# Side-chain replacements in a minibinder against a cyclic nucleotide-binding domain protein

The target is a cyclic nucleotide-binding domain-containing protein from the Rhizobium/Agrobacterium group.

Target sequence: MSLNDEVMLLRQVPYFGRIDACKLKLLAFTSSRVCYEPGQTIFHQGDASEAAYVVLRGTADIVATAPGGEMIIGEASAGTMIGEMCLVSDAPRVSTVRATSVLELLRIPRDSFLRLIADNPRMSFEFSRALAETIRDKAAGLARQLARRPERIV

Starting binder: SRAEQVRELRRVLREALGIEFVDEESIDRGVDRLIERLERAPGNRAETSRFLRAMARAKNMIDEALRQ

Predicted structure:
């Protein structure tokens, strides 16, 4: 995949849609490419967060580990970004990501990703807005759980 | 204990959304105020970074709580 093809794919990521093409080229240039086979794990829940990833080709499952076993909580495909929230919050991985096909990823180092966010107000705004909407959905669901089973939650 | 986990979760939601009560209506209003503030806040680099870190941390804590 050429650098220009990678930049075109990066524009599909919601946070990157309005970022200057030269900045996206620099990001792609300073990032590495990694490949996985089906069943291989990109990172485990609890790992230190060192990079964000963009799916260039293939698919992956986003998996949560709970006392009852593993649960698939999402899926990633071309143009999906993975692991960016743990970088921004400086937190360990909250999920496991496992390839479900031959998977090619653009690996964006922590410092490169955080610098891009810090230097681009439009990206900062879009990222923050996406976070707020996600918090709305997840927090509302959680509040409903708390109301339905107060003794288990309290 | 589970009771301690639930208390911590409520504290996280209150803090993240700037709300006093954890119910669906308060969460919805808290998110609306947050979005409005984000739309009007050009911020400097350091302030923007701190704000994003707080937001991402809140999301991660909510995600963790939902799995438990």
């Amino acid at each position: 995949m050429s650098l220009n093809d990678e930049v075109m794919l990066l524009r599909q990521v919601p946070y990157f849609g309005r970022i200057d093409a030269c900045k996206l080229k620099l990001l792609a240039f300073t990032s590495s490419r990694v490949c996985y086979e089906p069943g291989q794990t990109i990172f485990h829940q609890g790992d230190a967060s060192e990079a964000a990833y963009v799916v260039l080709r293939g698919t992956a499952d986003i998996v949560a580990t709970a006392p009852g076993g593993e649960m698939i909580i999402g899926e990633a495909s071309a143009g999906t970004m993975i692991g960016e929230m743990c970088l921004v919050s400086d937190a360990p991985r909250v999920s496991t990501v496992r390839a479900t096909s031959v998977l090619e990823l653009l690996r964006i180092p922590r410092d490169s990703f955080l610098r891009l966010i810090a230097d681009n107000p439009r990206m900062s705004f879009e990222f923050s807005r996406a976070l707020a909407e996600t918090i709305r959905d997840k927090a509302a669901g959680l509040a409903r759980q708390l109301a339905r089973r107060p003794e288990r939650i309290v | 204990s589970r009771a301690e986990q639930v208390r911590e979760l409520r504290r996280v939601l209150r803090e993240a959304l700037g709300i006093e009560f954890v119910d669906e209506e308060s969460i919805d209003r808290g998110v609306d105020r947050l979005i409005e503030r984000l739309e009007r806040a050009p911020g400097n680099r350091a302030e923007t970074s701190r704000f994003l870190r707080a937001m991402a941390r809140a999301k991660n804590m909510i995600d963790e709580a939902l799995r438990q």

All structures and binding effects described here are computed predictions, not measurements.

## Trial 1: R45Q

Glutamine replaces Arg45, in binder helix 3, which grazes target Ala118 and Asp119. The variant ranks level with the starting design, which remains the incumbent, the best so far. Gln45 hydrogen-bonds to the target backbone at Ala118 and meets target Pro121, but contacts lost further along helix 3 may offset these gains.

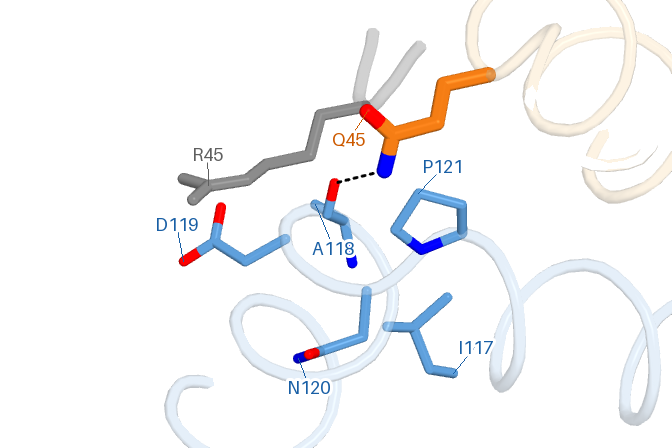
R45Q, with the old binder laid onto the new pose, shows the old side chain in gray, the new in orange and target residues, including Ala118, Asp119 and Pro121, in blue. The close-ups each come from a single predicted structure, whose polar contacts are dashed; the description keeps to bonds found in a majority of the models.

## Trial 2: N60S

Binder Asn60, in helix 3, hydrogen-bonds to target Ser89 and is shortened to serine. The predicted effect is neutral, and asparagine stays. Ser60 loses the bond and only brushes target Val94, suggesting that the bond contributes little.

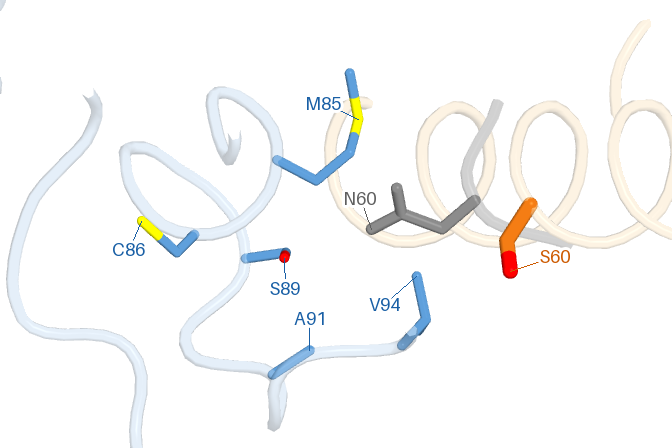
N60S beside target Met85, Ser89 and Val94.

## Trial 3: L9F

In binder helix 1, Leu9 rests against target Leu142 and becomes phenylalanine. The modelled interaction gets weaker, so leucine is retained. Phe9 meets the same partner and helix 3 gains contacts, so the contacts do not explain the decline.

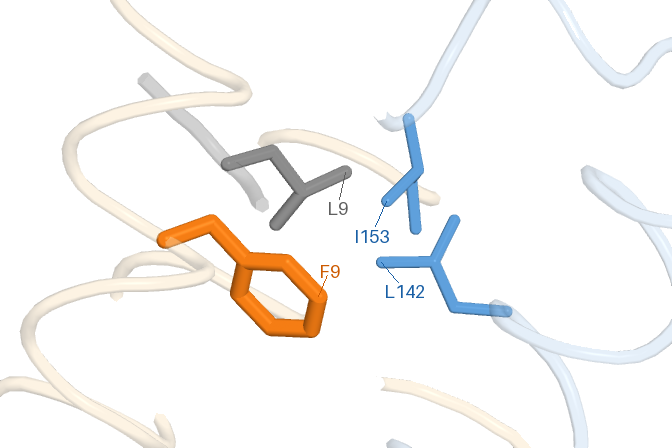
L9F with target Leu142 and Ile153.

## Trial 4: D28S

Serine replaces Asp28 of binder helix 2, which forms a salt bridge with target Arg136. The variant ranks far higher and becomes the incumbent. Ser28 hydrogen-bonds to that arginine, including through a backbone interaction. Binder Phe21 also settles against target Ala139, Leu142 and Ala143, while binder Leu9 leaves Leu142. The smaller side chain may allow a closer fit that outweighs an exposed charge pair.

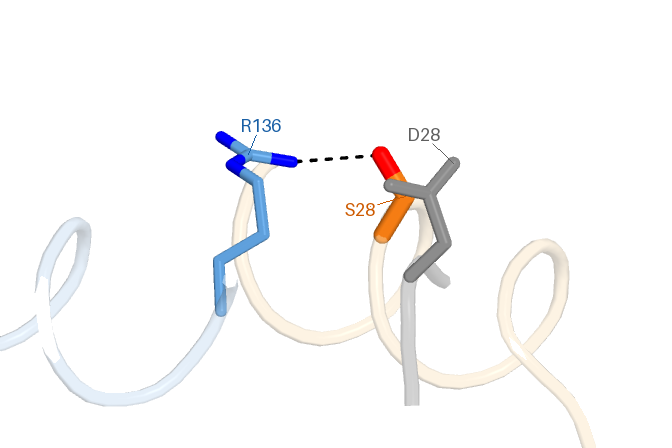
D28S facing target Arg136.

## Trial 5: A56Y

Binder Ala56, in helix 3, lightly contacts target Met85, Ser89 and Leu131 and is enlarged to tyrosine. The predicted effect is strongly negative, and alanine stays. Tyr56 presses against target Met85, Val88 and Leu131, but binder Phe21 loses its recently gained contacts. The bulky ring probably shifts the binder out of its favored seating.

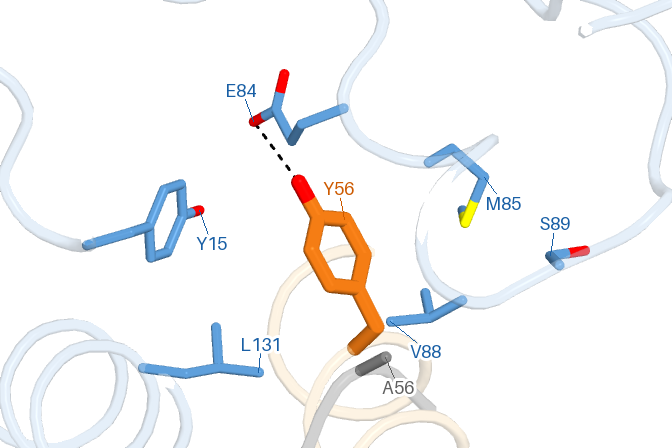
A56Y among target residues including Met85, Val88 and Leu131.

## Trial 6: R53V

Valine takes the place of binder Arg53, a helix 3 residue skimming target Val88. The ranking is essentially unchanged, as is the incumbent. Val53 has only marginal contact with target Val88 and Ser89, so neither side chain seems to contribute much.

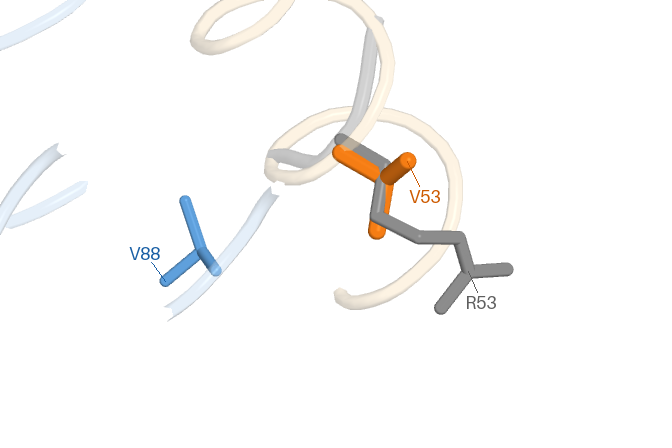
R53V near target Val88.

## Trial 7: L38P

Leu38, in binder helix 2, lies against target Phe125 and Ser128 and is replaced by proline. This variant ranks far lower and is discarded. Its complex cannot be placed reliably, leaving the new contacts unknown. Proline lacks the amide hydrogen needed for helical hydrogen bonding and probably distorts helix 2.

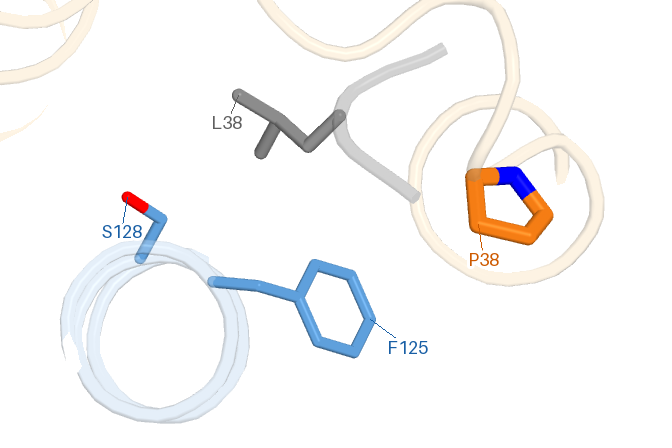
The L38P variant laid onto the earlier design's pose, with target Phe125 and Ser128.

## Trial 8: K59Q

Binder Lys59, in helix 3, runs along target Leu131, Thr134 and Lys138 and becomes glutamine. The modelled interaction is about as strong as before, and lysine stays. Gln59 only grazes those residues and target Met85. Removing a positive charge near the target's lysine may compensate for looser packing.

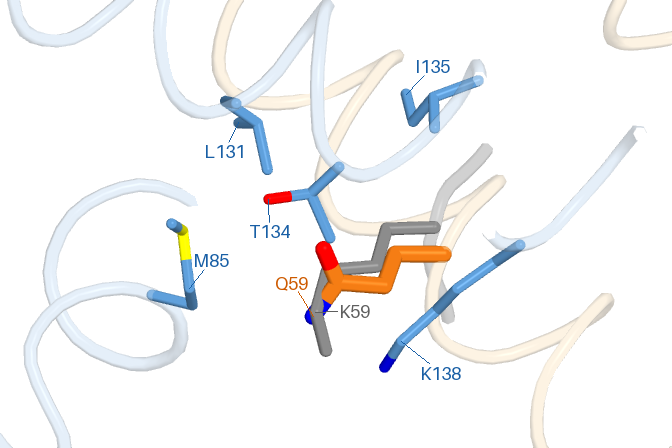
K59Q with target Met85, Leu131, Thr134 and Lys138.

## Trial 9: L38S

Serine now replaces binder Leu38, the helix 2 partner of target Phe125 and Ser128. The predicted effect is negative, so leucine remains. Of those partners, Ser38 keeps only Phe125. Despite gains elsewhere, binder Phe21 loses some packing and binder Arg2 loses its hydrogen bond to target Gln145. Together with the proline result, this suggests a preference for a helix-forming hydrophobic residue.

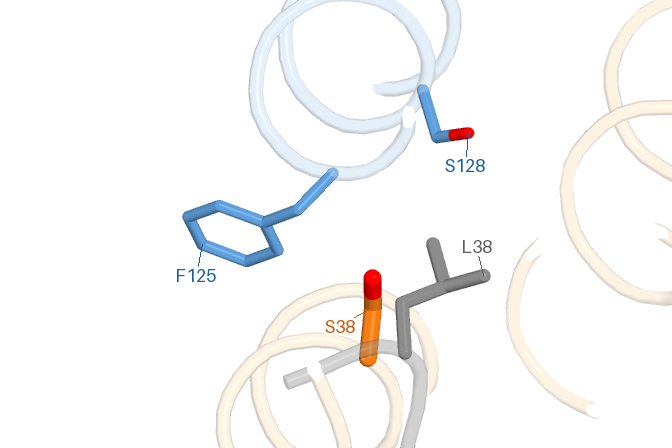
L38S against target Phe125 and Ser128.

## Trial 10: S28E

Binder Ser28, hydrogen-bonded from helix 2 to target Arg136, becomes glutamate. The modelled interaction gets much weaker, and serine is kept. Glu28 leans on the arginine without hydrogen bonds or a salt bridge, and binder Phe21 leaves target Ala139, Leu142 and Ala143. Both acidic residues trail serine, so compact size appears to matter more here than complementary charge.

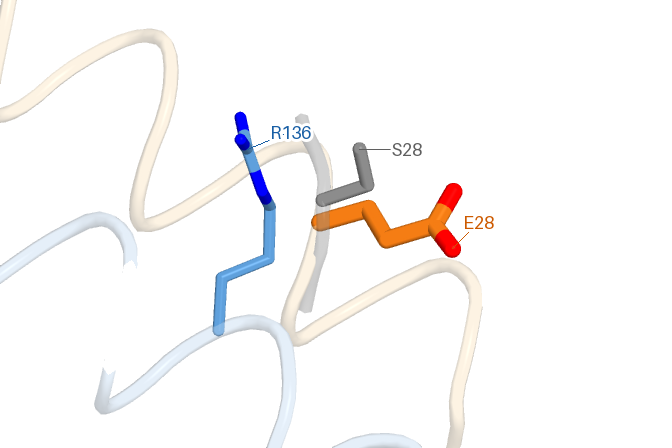
S28E alongside target Arg136.

## Trial 11: L34D

Aspartate replaces Leu34 of binder helix 2, which just reaches target Ala132. The design ranks far lower and is set aside. Asp34 has no persistent target contact, and binder Phe21 again loses packing. The leucine probably supports the binder's own core, where a charge would be costly to bury.

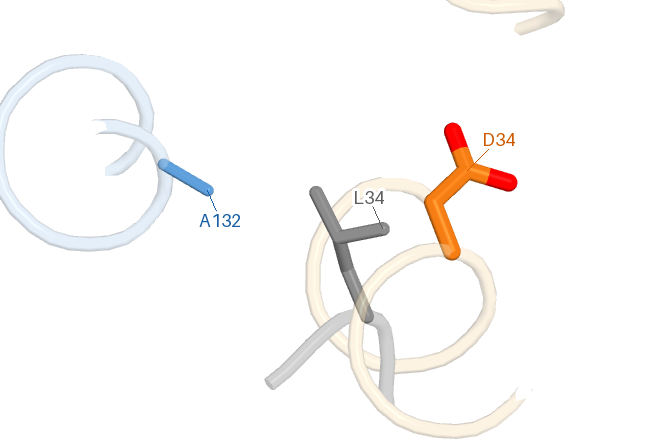
L34D near target Ala132.

## Trial 12: R10D

Arg10, in binder helix 1, has no consistent target partner and is changed to aspartate. The predicted effect is negligible, and the incumbent stands. Asp10 likewise finds no partner, which may be why the charge reversal is tolerated.

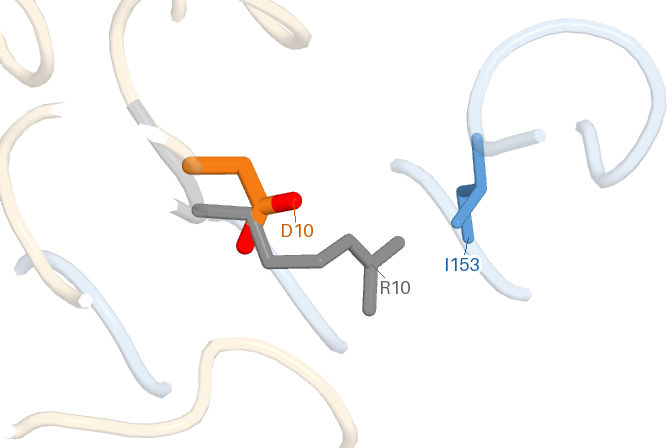
R10D with target Ile153.

## Trial 13: F21M

Binder Phe21, in the loop between helices 1 and 2, covers target Ala139, Leu142, Ala143 and Leu146 and is replaced by methionine. The modelled interaction becomes far weaker, so phenylalanine stays. Met21 makes no lasting target contact. A flexible chain apparently cannot substitute for the broad, rigid ring on this hydrophobic patch.

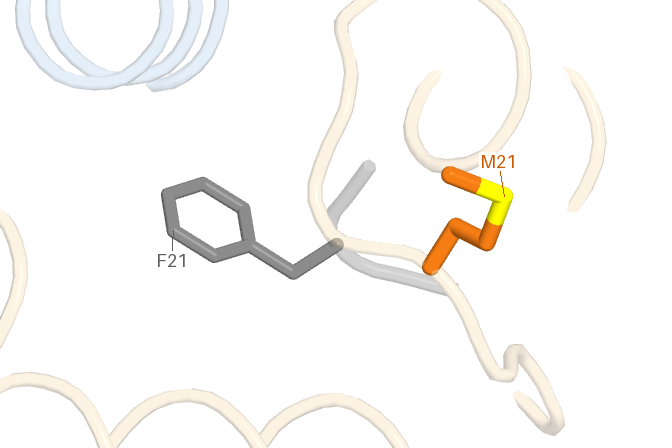
F21M, with the old binder laid onto the new pose and no target residue close enough to draw.

## Trial 14: V31M

Methionine replaces Val31 of binder helix 2, which sits against target Ala132 and Arg136. The variant ranks lower and is not kept. Met31 additionally reaches target Ile135, but the backbone hydrogen bond between binder Ser28 and target Arg136 disappears, as does the contact of binder Leu38 with target Ser128. The longer chain may push helix 2 outward.

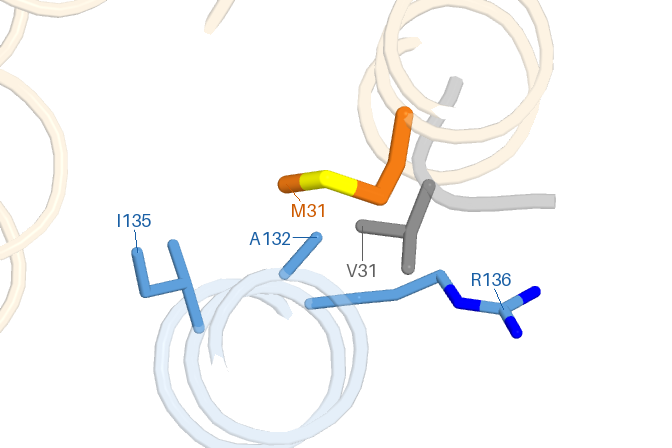
V31M with target Ala132, Ile135 and Arg136.

## Trial 15: A58S

Binder Ala58, in helix 3, brushes target Ile135 and becomes serine. The predicted effect is large and negative, and alanine is retained. Ser58 keeps the same faint contact, while binder Ile35 loses target Glu133. These changes hardly explain the outcome, though the hydroxyl may be poorly accommodated in nonpolar surroundings.

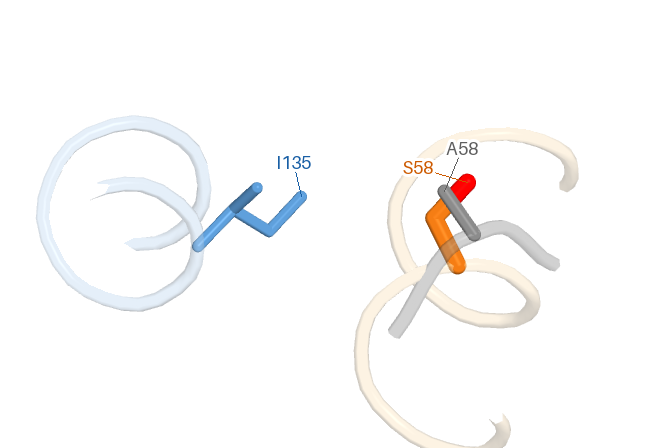
A58S beside target Ile135.

## Trial 16: F51L

Leucine replaces Phe51, a residue of binder helix 3 without sustained target contact. The modelled interaction gets much stronger, and this variant, still carrying D28S, becomes the incumbent. Leu51 also stays off the target, but binder Arg45 now meets target Ala118 and binder Lys59 forms a salt bridge with target Glu84. The benefit is probably indirect, with altered internal packing repositioning helix 3.

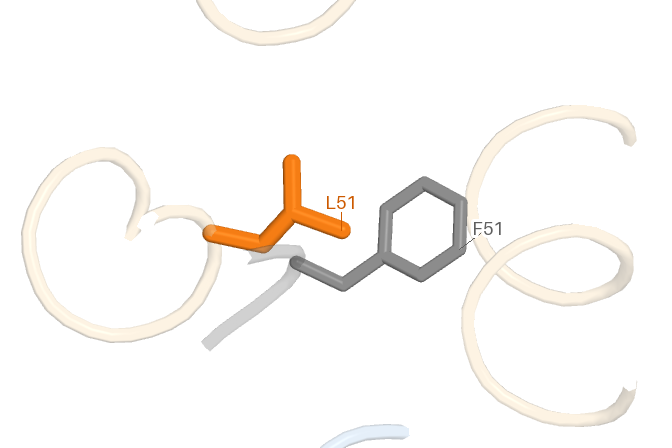
F51L, with no target residue near enough to be shown.

## Trial 17: L66Y

Binder Leu66, near the end of helix 3, rests on target Leu142 and becomes tyrosine. The variant ranks far below the incumbent and is dropped. Tyr66 contacts target Gly141, Leu142 and Gln145 and hydrogen-bonds to the Leu142 backbone. However, the contacts gained with F51L vanish, and binder Ile35 leaves target Glu133. Accommodating the ring may displace the rest of the helix.

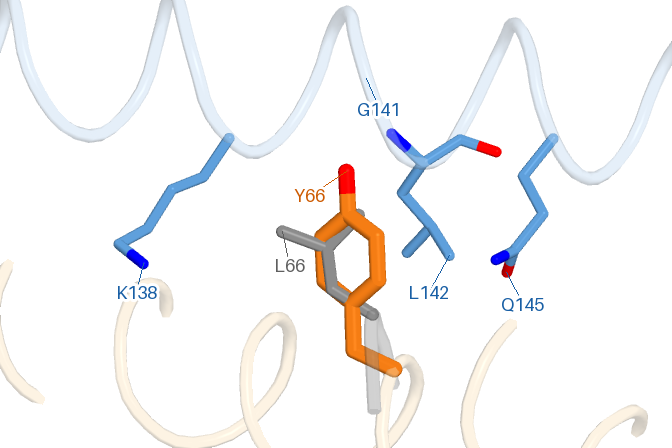
L66Y among target Lys138, Gly141, Leu142 and Gln145.

## D28S+F51L and what the target favors

The best design overall is D28S+F51L, which ranks far higher than the start and has a confidently predicted interface.

Final binder: SRAEQVRELRRVLREALGIEFVDEESISRGVDRLIERLERAPGNRAETSRLLRAMARAKNMIDEALRQ

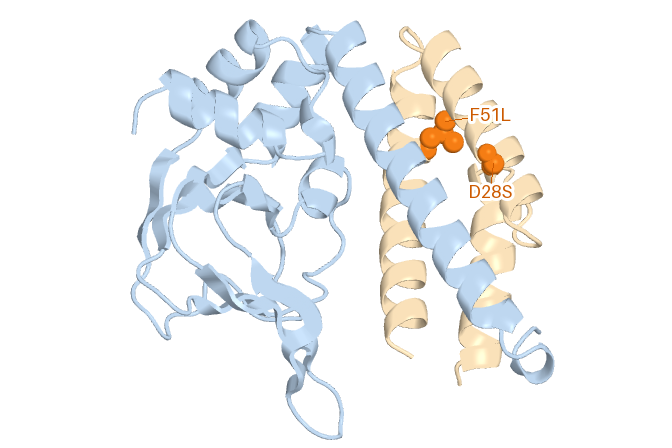
The final complex, with the target pale blue, the binder pale orange and the D28S+F51L side chains as orange spheres.

The predictions favor close hydrophobic packing along the target's helical surface from Phe125 to Leu146. On the binder, this means an aromatic Phe21, a compact Val31 and leucines at 38 and 66. Binder Ile35, Leu52, Met55 and Ile62 extend that surface, although no trial tests them. Opposite target Arg136, a small, neutral hydrogen-bonding residue is preferred at binder position 28. Modelled salt bridges join binder Glu24, Asp32, Lys59 and Asp63 to target Arg144, Arg136, Glu84 and Lys138, respectively. Behind the contact surface, the favored binder residues are Leu34, Leu51 and Ala58.

The predictions disfavor acidic residues at binder position 28, proline at 38, polar replacements at 34, 38 and 58, and added bulk at 9, 31, 56 and 66. Binder positions 10, 45, 53, 59 and 60 tolerate the replacements tried. Overall, the predictions reward a well-seated binder more than extra contacts at any single position.